How can a nanobody grip a largely helical surface where oily and aromatic side chains lie beside charged ones? It has to cover the nonpolar patches without burying polar groups that have no partner. The target here is the pentacotripeptide-repeat region of a PRORP domain-containing protein from fabids.

Target sequence: MVEASEMVSQFNRFKETGIKLDEACYNIVMNALCKLGEMDGAVALLIEMKGRRTIPDIVSYTTLIHGYCLEGKLNDALSLFHEMKMNGRKPDVVTYNVLVGGFSRNGVVQYNHLRLMYRG

Starting nanobody: EVKLVESGGGLVQPGGSLRLSCAASGSTFSAFIMGWYRQTPGKQRDLVADIFIDGSTYYGDSVKGRFTISRDNTKNTVYLQMNSLKPEDTAVYYCYGGWDSGQEYWGQGTQVTVSS

Co-folded model of the target and the binder:
Amino acid sequence: MVEASEMVSQFNRFKETGIKLDEACYNIVMNALCKLGEMDGAVALLIEMKGRRTIPDIVSYTTLIHGYCLEGKLNDALSLFHEMKMNGRKPDVVTYNVLVGGFSRNGVVQYNHLRLMYRG
Amino acid sequence: EVKLVESGGGLVQPGGSLRLSCAASGSTFSAFIMGWYRQTPGKQRDLVADIFIDGSTYYGDSVKGRFTISRDNTKNTVYLQMNSLKPEDTAVYYCYGGWDSGQEYWGQGTQVTVSS
């Protein structure tokens, strides 16, 4: 809580200096907001990032997908997953692990059952 | 190595139907997700539809209500039933599959042409 609030405050002060912030800075703050359950704030940073012509990368999308999955908002996570693919960002092992985890949490017994049933 | 093979593309008149198939070989597990993207020359790749191992589906807006995706988990095969085809549906259709290992594979694409 305090660490994340401090991080957001420092990020906002840094923005006021007019220095262009890179995707890594945005991703760090996005992750902090996701850890606090502040998904609206985290998504607002993705929108701001695009508005400042800082191109979201695979970490940007995966961070937010993970945040949505932890809140059980699978449709929102899937929307971002498809957005990243349509924008040429190829999902990697981390992205898929995040989605599988989120899917398992919302229907854990069913997914694990389906996986075991179709093992060859 | 996982390999995806598409079939069912071709030439069809507007208002017609086609059924695409895509089979994945080389894996003992069913894919976590399978689906289709399409691309016309000079344009970005578009999501058509995908389907998860539990049967949940997601459709692109331009095909919703006309296309139906389904899968056979025992064969690691995904199907796309395309009805009420329009000239705008003309594209190369790419099958893909994603496994819970994080591996993602794509087919070579199959041409669908809807000629007026």

All structures and binding outcomes here are computed, and none is measured. Numbering runs sequentially along each chain, not by an antibody scheme. Each round makes a substitution in the binder and compares it with the running best, initially the starting nanobody.

Round 1. G102 in CDR3 grazes target D92, V93 and Y96. What does G102P do?

Prediction: The substitution is expected to diminish binding and is dropped. The variant has no reliable pose, perhaps because the loop needs glycine's backbone freedom.

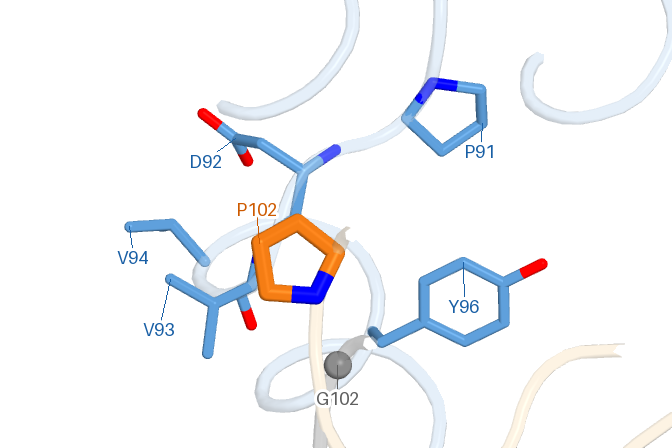
G102P overlaid on the earlier pose near target D92, V93 and Y96, with the old side chain gray, the new one orange and target residues blue. Throughout, dashed lines are the polar contacts of just the one model drawn; the text goes by what most predictions agree on, which may be fewer bonds.

Round 2. F52 in CDR2 rests against target L78 and F103. How does F52L fare?

Prediction: Leucine is predicted to boost binding, and F52L joins the running best. L52 keeps the same partners, while binder D100 gains contact with target Y111 and binder D54 leaves target F103. A smaller, more flexible hydrophobic side chain may settle more easily into this patch.

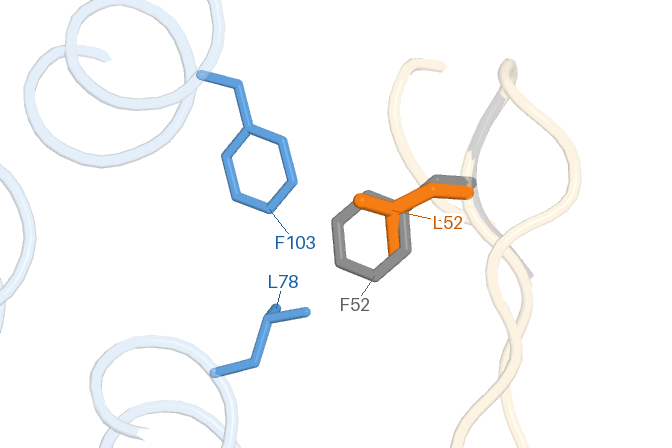
F52L with target L78 and F103.

Round 3. G98 in CDR3 just brushes target Y96. What follows from G98V?

Prediction: Modelled binding diminishes sharply, so glycine stays. No dependable pose emerges, and there may be too little room for a side chain beside the target's ring.

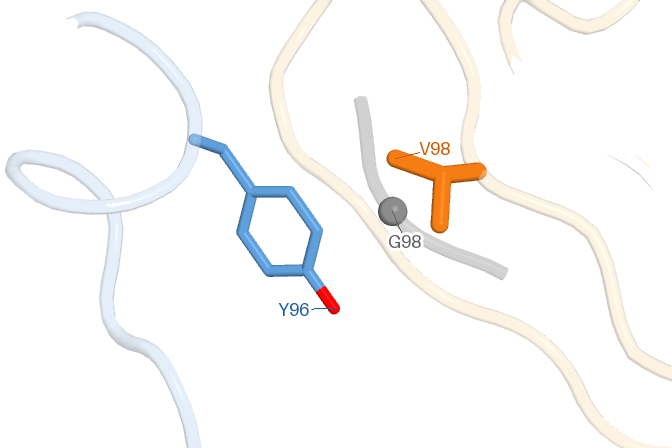
G98V with target Y96.

Round 4. D54 in CDR2 makes only glancing contact with target L114. What is the effect of D54N?

Prediction: Computed binding is essentially unchanged, and the substitution is not kept. N54 forms a hydrogen bond to the backbone of target V108. The charge seems dispensable, and the new bond may merely replace one with water.

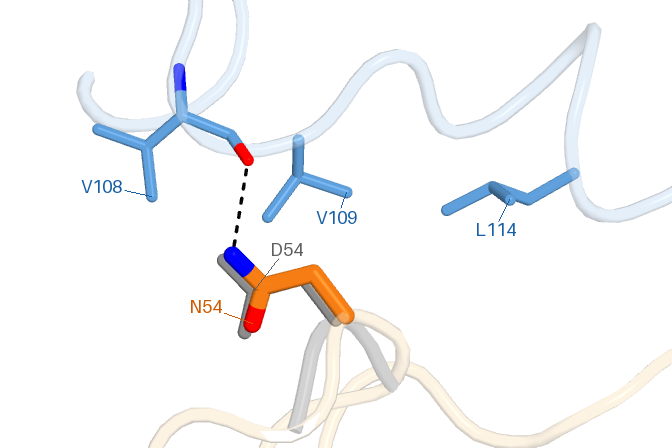
D54N with target V108, V109 and L114.

Round 5. G102 still grazes target D92, V93 and Y96. What does G102P do now that the binder carries L52?

Prediction: It is predicted to diminish binding greatly and is discarded. The pose is again uncertain, consistent with a loop that cannot accommodate proline's constraint.

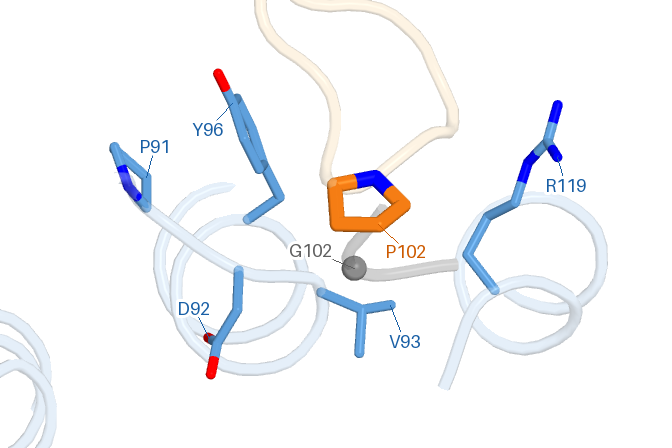
G102P with target P91, D92, V93 and Y96.

Round 6. F32 in CDR1 nestles among target Y96, L99, V100, F103 and Y111. How does F32L compare?

Prediction: Expected binding diminishes steeply, and F32 remains. The variant cannot be placed with confidence. Leucine probably underfills a broad hydrophobic surface that the ring spans.

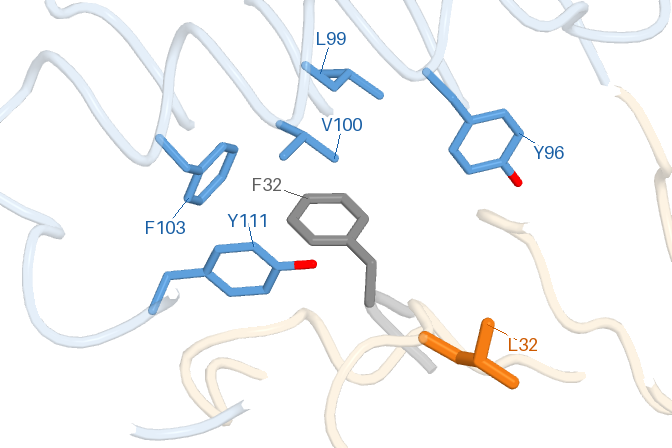
F32L overlaid on the earlier pose, with target Y96, L99, V100, F103 and Y111.

Round 7. D100 in CDR3 lies against target V100, Y111 and R115, forming a salt bridge with the arginine. What happens with D100G?

Prediction: Glycine is predicted to diminish binding severely and is rejected. No trustworthy pose remains. Removing the side chain altogether may both strip away contact and loosen the loop.

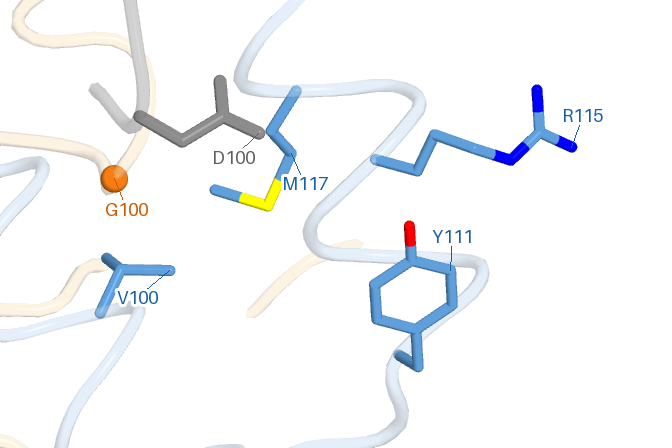
D100G with target V100, Y111, R115 and M117.

Round 8. F29 in CDR1 leans on target R115 and R119. What comes of F29Y?

Prediction: The substitution is expected to diminish binding markedly, so F29 stays. The binder's placement becomes unreliable, and the earlier contacts do not explain why one hydroxyl costs so much.

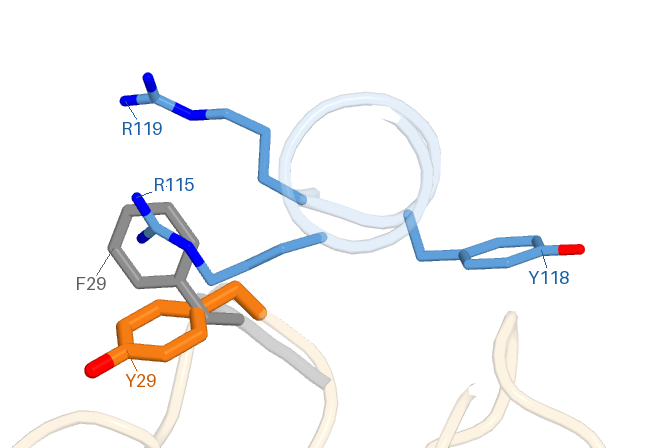
F29Y overlaid on the earlier pose, with target R115, Y118 and R119.

Round 9. E104 in CDR3 forms a salt bridge with target K85 and lies against target Y96, hydrogen bonding to it. How does E104V fare?

Prediction: Modelled binding diminishes greatly, and glutamate is retained. There is no convincing pose, plausibly because valine can supply neither polar interaction.

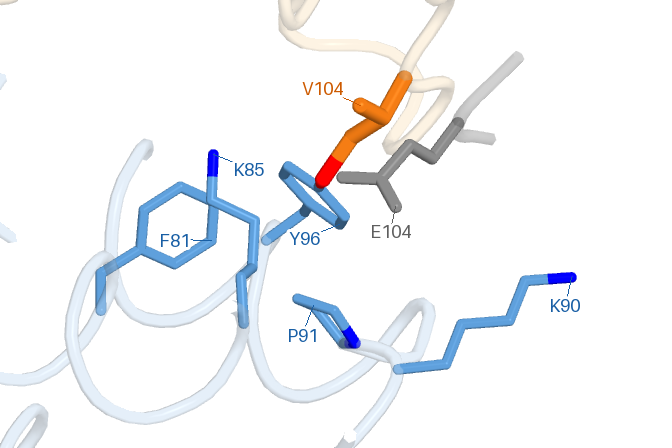
E104V with target F81, K85, P91 and Y96.

Round 10. I33 in CDR1 lightly touches target F81 and Y96. What does I33Y do?

Prediction: Tyrosine is predicted to diminish binding substantially and is set aside. The complex is poorly defined. A large ring may crowd the target's own aromatic side chains.

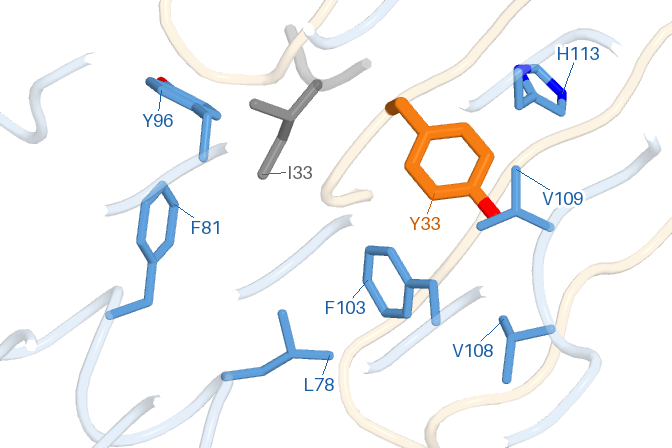
I33Y with target L78, F81, Y96 and F103.

Round 11. Binder E104 pairs with target K85 and Y96. What is the effect of E104Y?

Prediction: Computed binding diminishes sharply, so E104 stays. No reliable pose is found. Tyrosine can hydrogen bond but, like valine, is uncharged, suggesting that the carboxylate matters here.

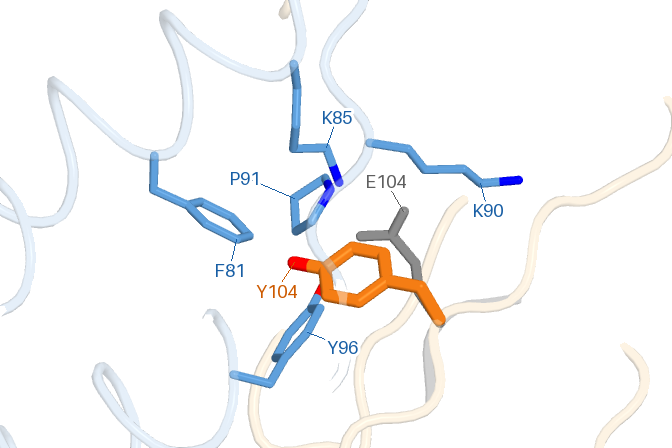
E104Y overlaid on the earlier pose, with target F81, K85, P91 and Y96.

Round 12. Binder G98 skims target Y96. What follows from G98R?

Prediction: Arginine is expected to diminish binding severely and is dropped. Its pose is unresolved. That two such different side chains both fare badly points to tight space or a backbone shape that needs glycine.

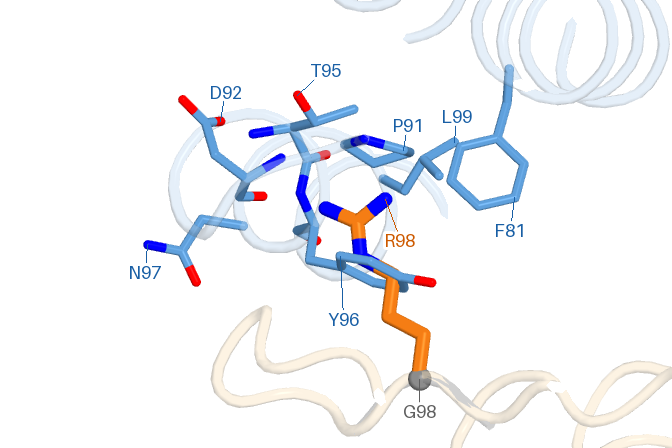
G98R overlaid on the earlier pose, with target F81, D92, Y96 and L99.

Round 13. Binder I33 sits at the edge of target F81 and Y96. How does I33D compare?

Prediction: It is predicted to diminish binding greatly, and isoleucine remains. The variant lacks a dependable pose. Taken with I33Y, this suggests a need for a modestly sized nonpolar side chain, however light its contact.

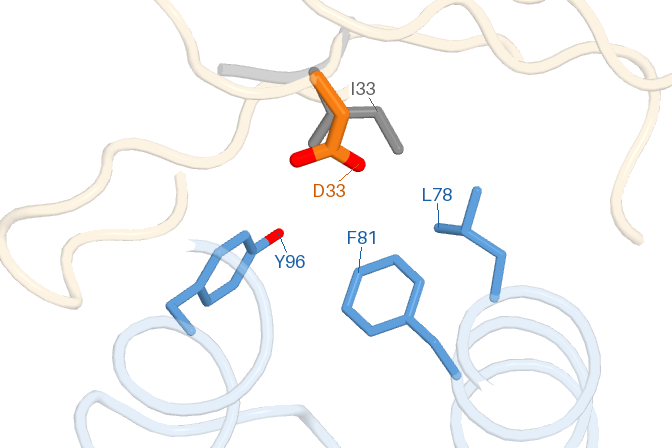
I33D overlaid on the earlier pose, with target L78, F81 and Y96.

Round 14. Y58 in CDR2 rests on target H82. What happens with Y58N?

Prediction: Expected binding diminishes steeply, so the substitution is rejected. Placement is uncertain, possibly because asparagine is too short to cover the histidine.

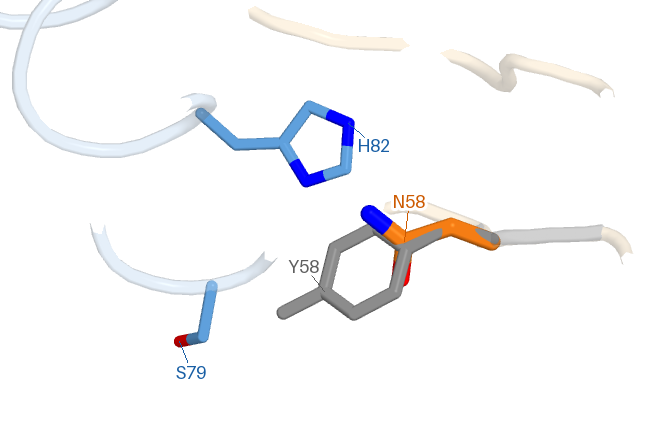
Y58N overlaid on the earlier pose, with target S79 and H82.

Round 15. Binder G102 lies just within reach of target D92, V93 and Y96. What comes of G102S?

Prediction: Serine is predicted to diminish binding markedly and is not kept. It too yields no credible pose. Since even a small side chain is costly, the loop may need a conformation or close approach that only glycine allows.

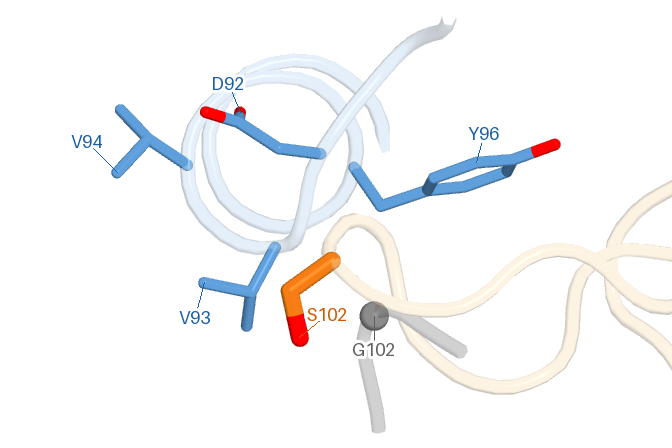
G102S overlaid on the earlier pose, with target D92, V93, V94 and Y96.

Round 16. Binder Y58 lies against target H82. How does Y58W fare?

Prediction: Modelled binding diminishes greatly, and tyrosine stays. The pose is unreliable. With both a smaller and a larger replacement disfavored, tyrosine's particular shape or its hydroxyl probably matters.

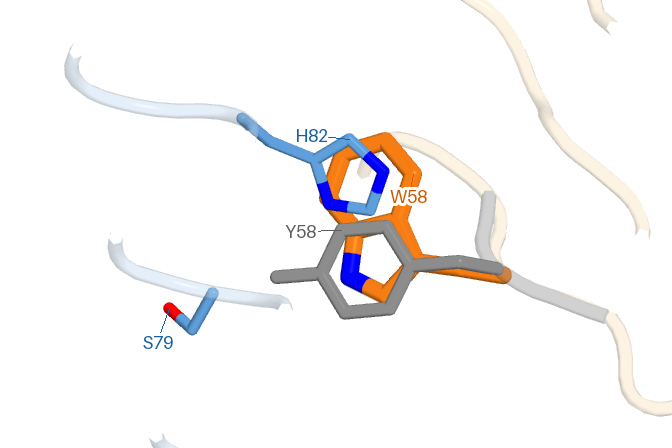
Y58W overlaid on the earlier pose, with target S79 and H82.

Round 17. Binder D100 contacts target V100 and Y111 and forms a salt bridge with target R115. What does D100S do?

Prediction: Serine is predicted to boost binding greatly, and D100S joins the running best. S100 hydrogen bonds to the backbone of target M117 and rests against target M117 and Y118. Binder F29 trades target R115 for those same residues, binder S30 gains a backbone-to-backbone hydrogen bond with target L116, and binder N73 and T74 lose contact with target Y118.

The target's C-terminal stretch appears to settle differently against the binder. The salt bridge is evidently dispensable, so glycine's poor showing more likely reflects extra flexibility or the lack of any hydrogen-bonding side chain.

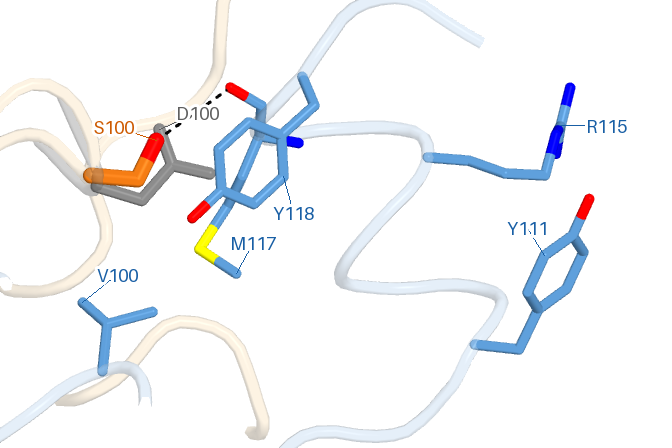
D100S with target V100, Y111, R115, M117 and Y118.

The overall best design is F52L+D100S. It has a confidently modelled interface and is predicted to bind far better than the starting nanobody.

Final sequence: EVKLVESGGGLVQPGGSLRLSCAASGSTFSAFIMGWYRQTPGKQRDLVADILIDGSTYYGDSVKGRFTISRDNTKNTVYLQMNSLKPEDTAVYYCYGGWSSGQEYWGQGTQVTVSS

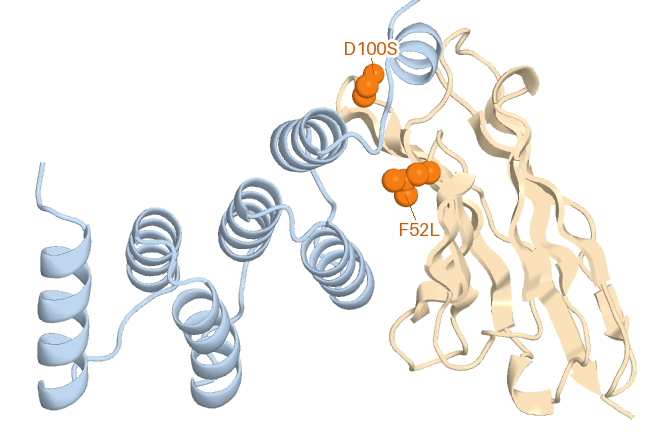
The whole final complex, with the target pale blue, the binder pale orange and the side chains that differ from the start as orange spheres.

What does this target want from a binder? The predictions favor a hydrophobic center, with binder F32 spanning target Y96, L99, V100, F103, V109 and M117, binder L52 against target F103, and binder I33 beside target F81. Near target M117 and Y118, they favor phenylalanine at binder position 29 and a small hydrogen-bond donor, serine, at 100. Elsewhere they favor binder E104 paired with target K85 and Y96, and binder Y58 over target L78 and H82. Binder D50 and the framework residues around target K85 also make contact but are untested, while position 54 accepts aspartate or asparagine.

The predictions argue against adding side chains at binder G98 or G102, shrinking F32, neutralizing E104, making I33 bulky or charged, resizing Y58, adding a hydroxyl to F29, or putting glycine at position 100.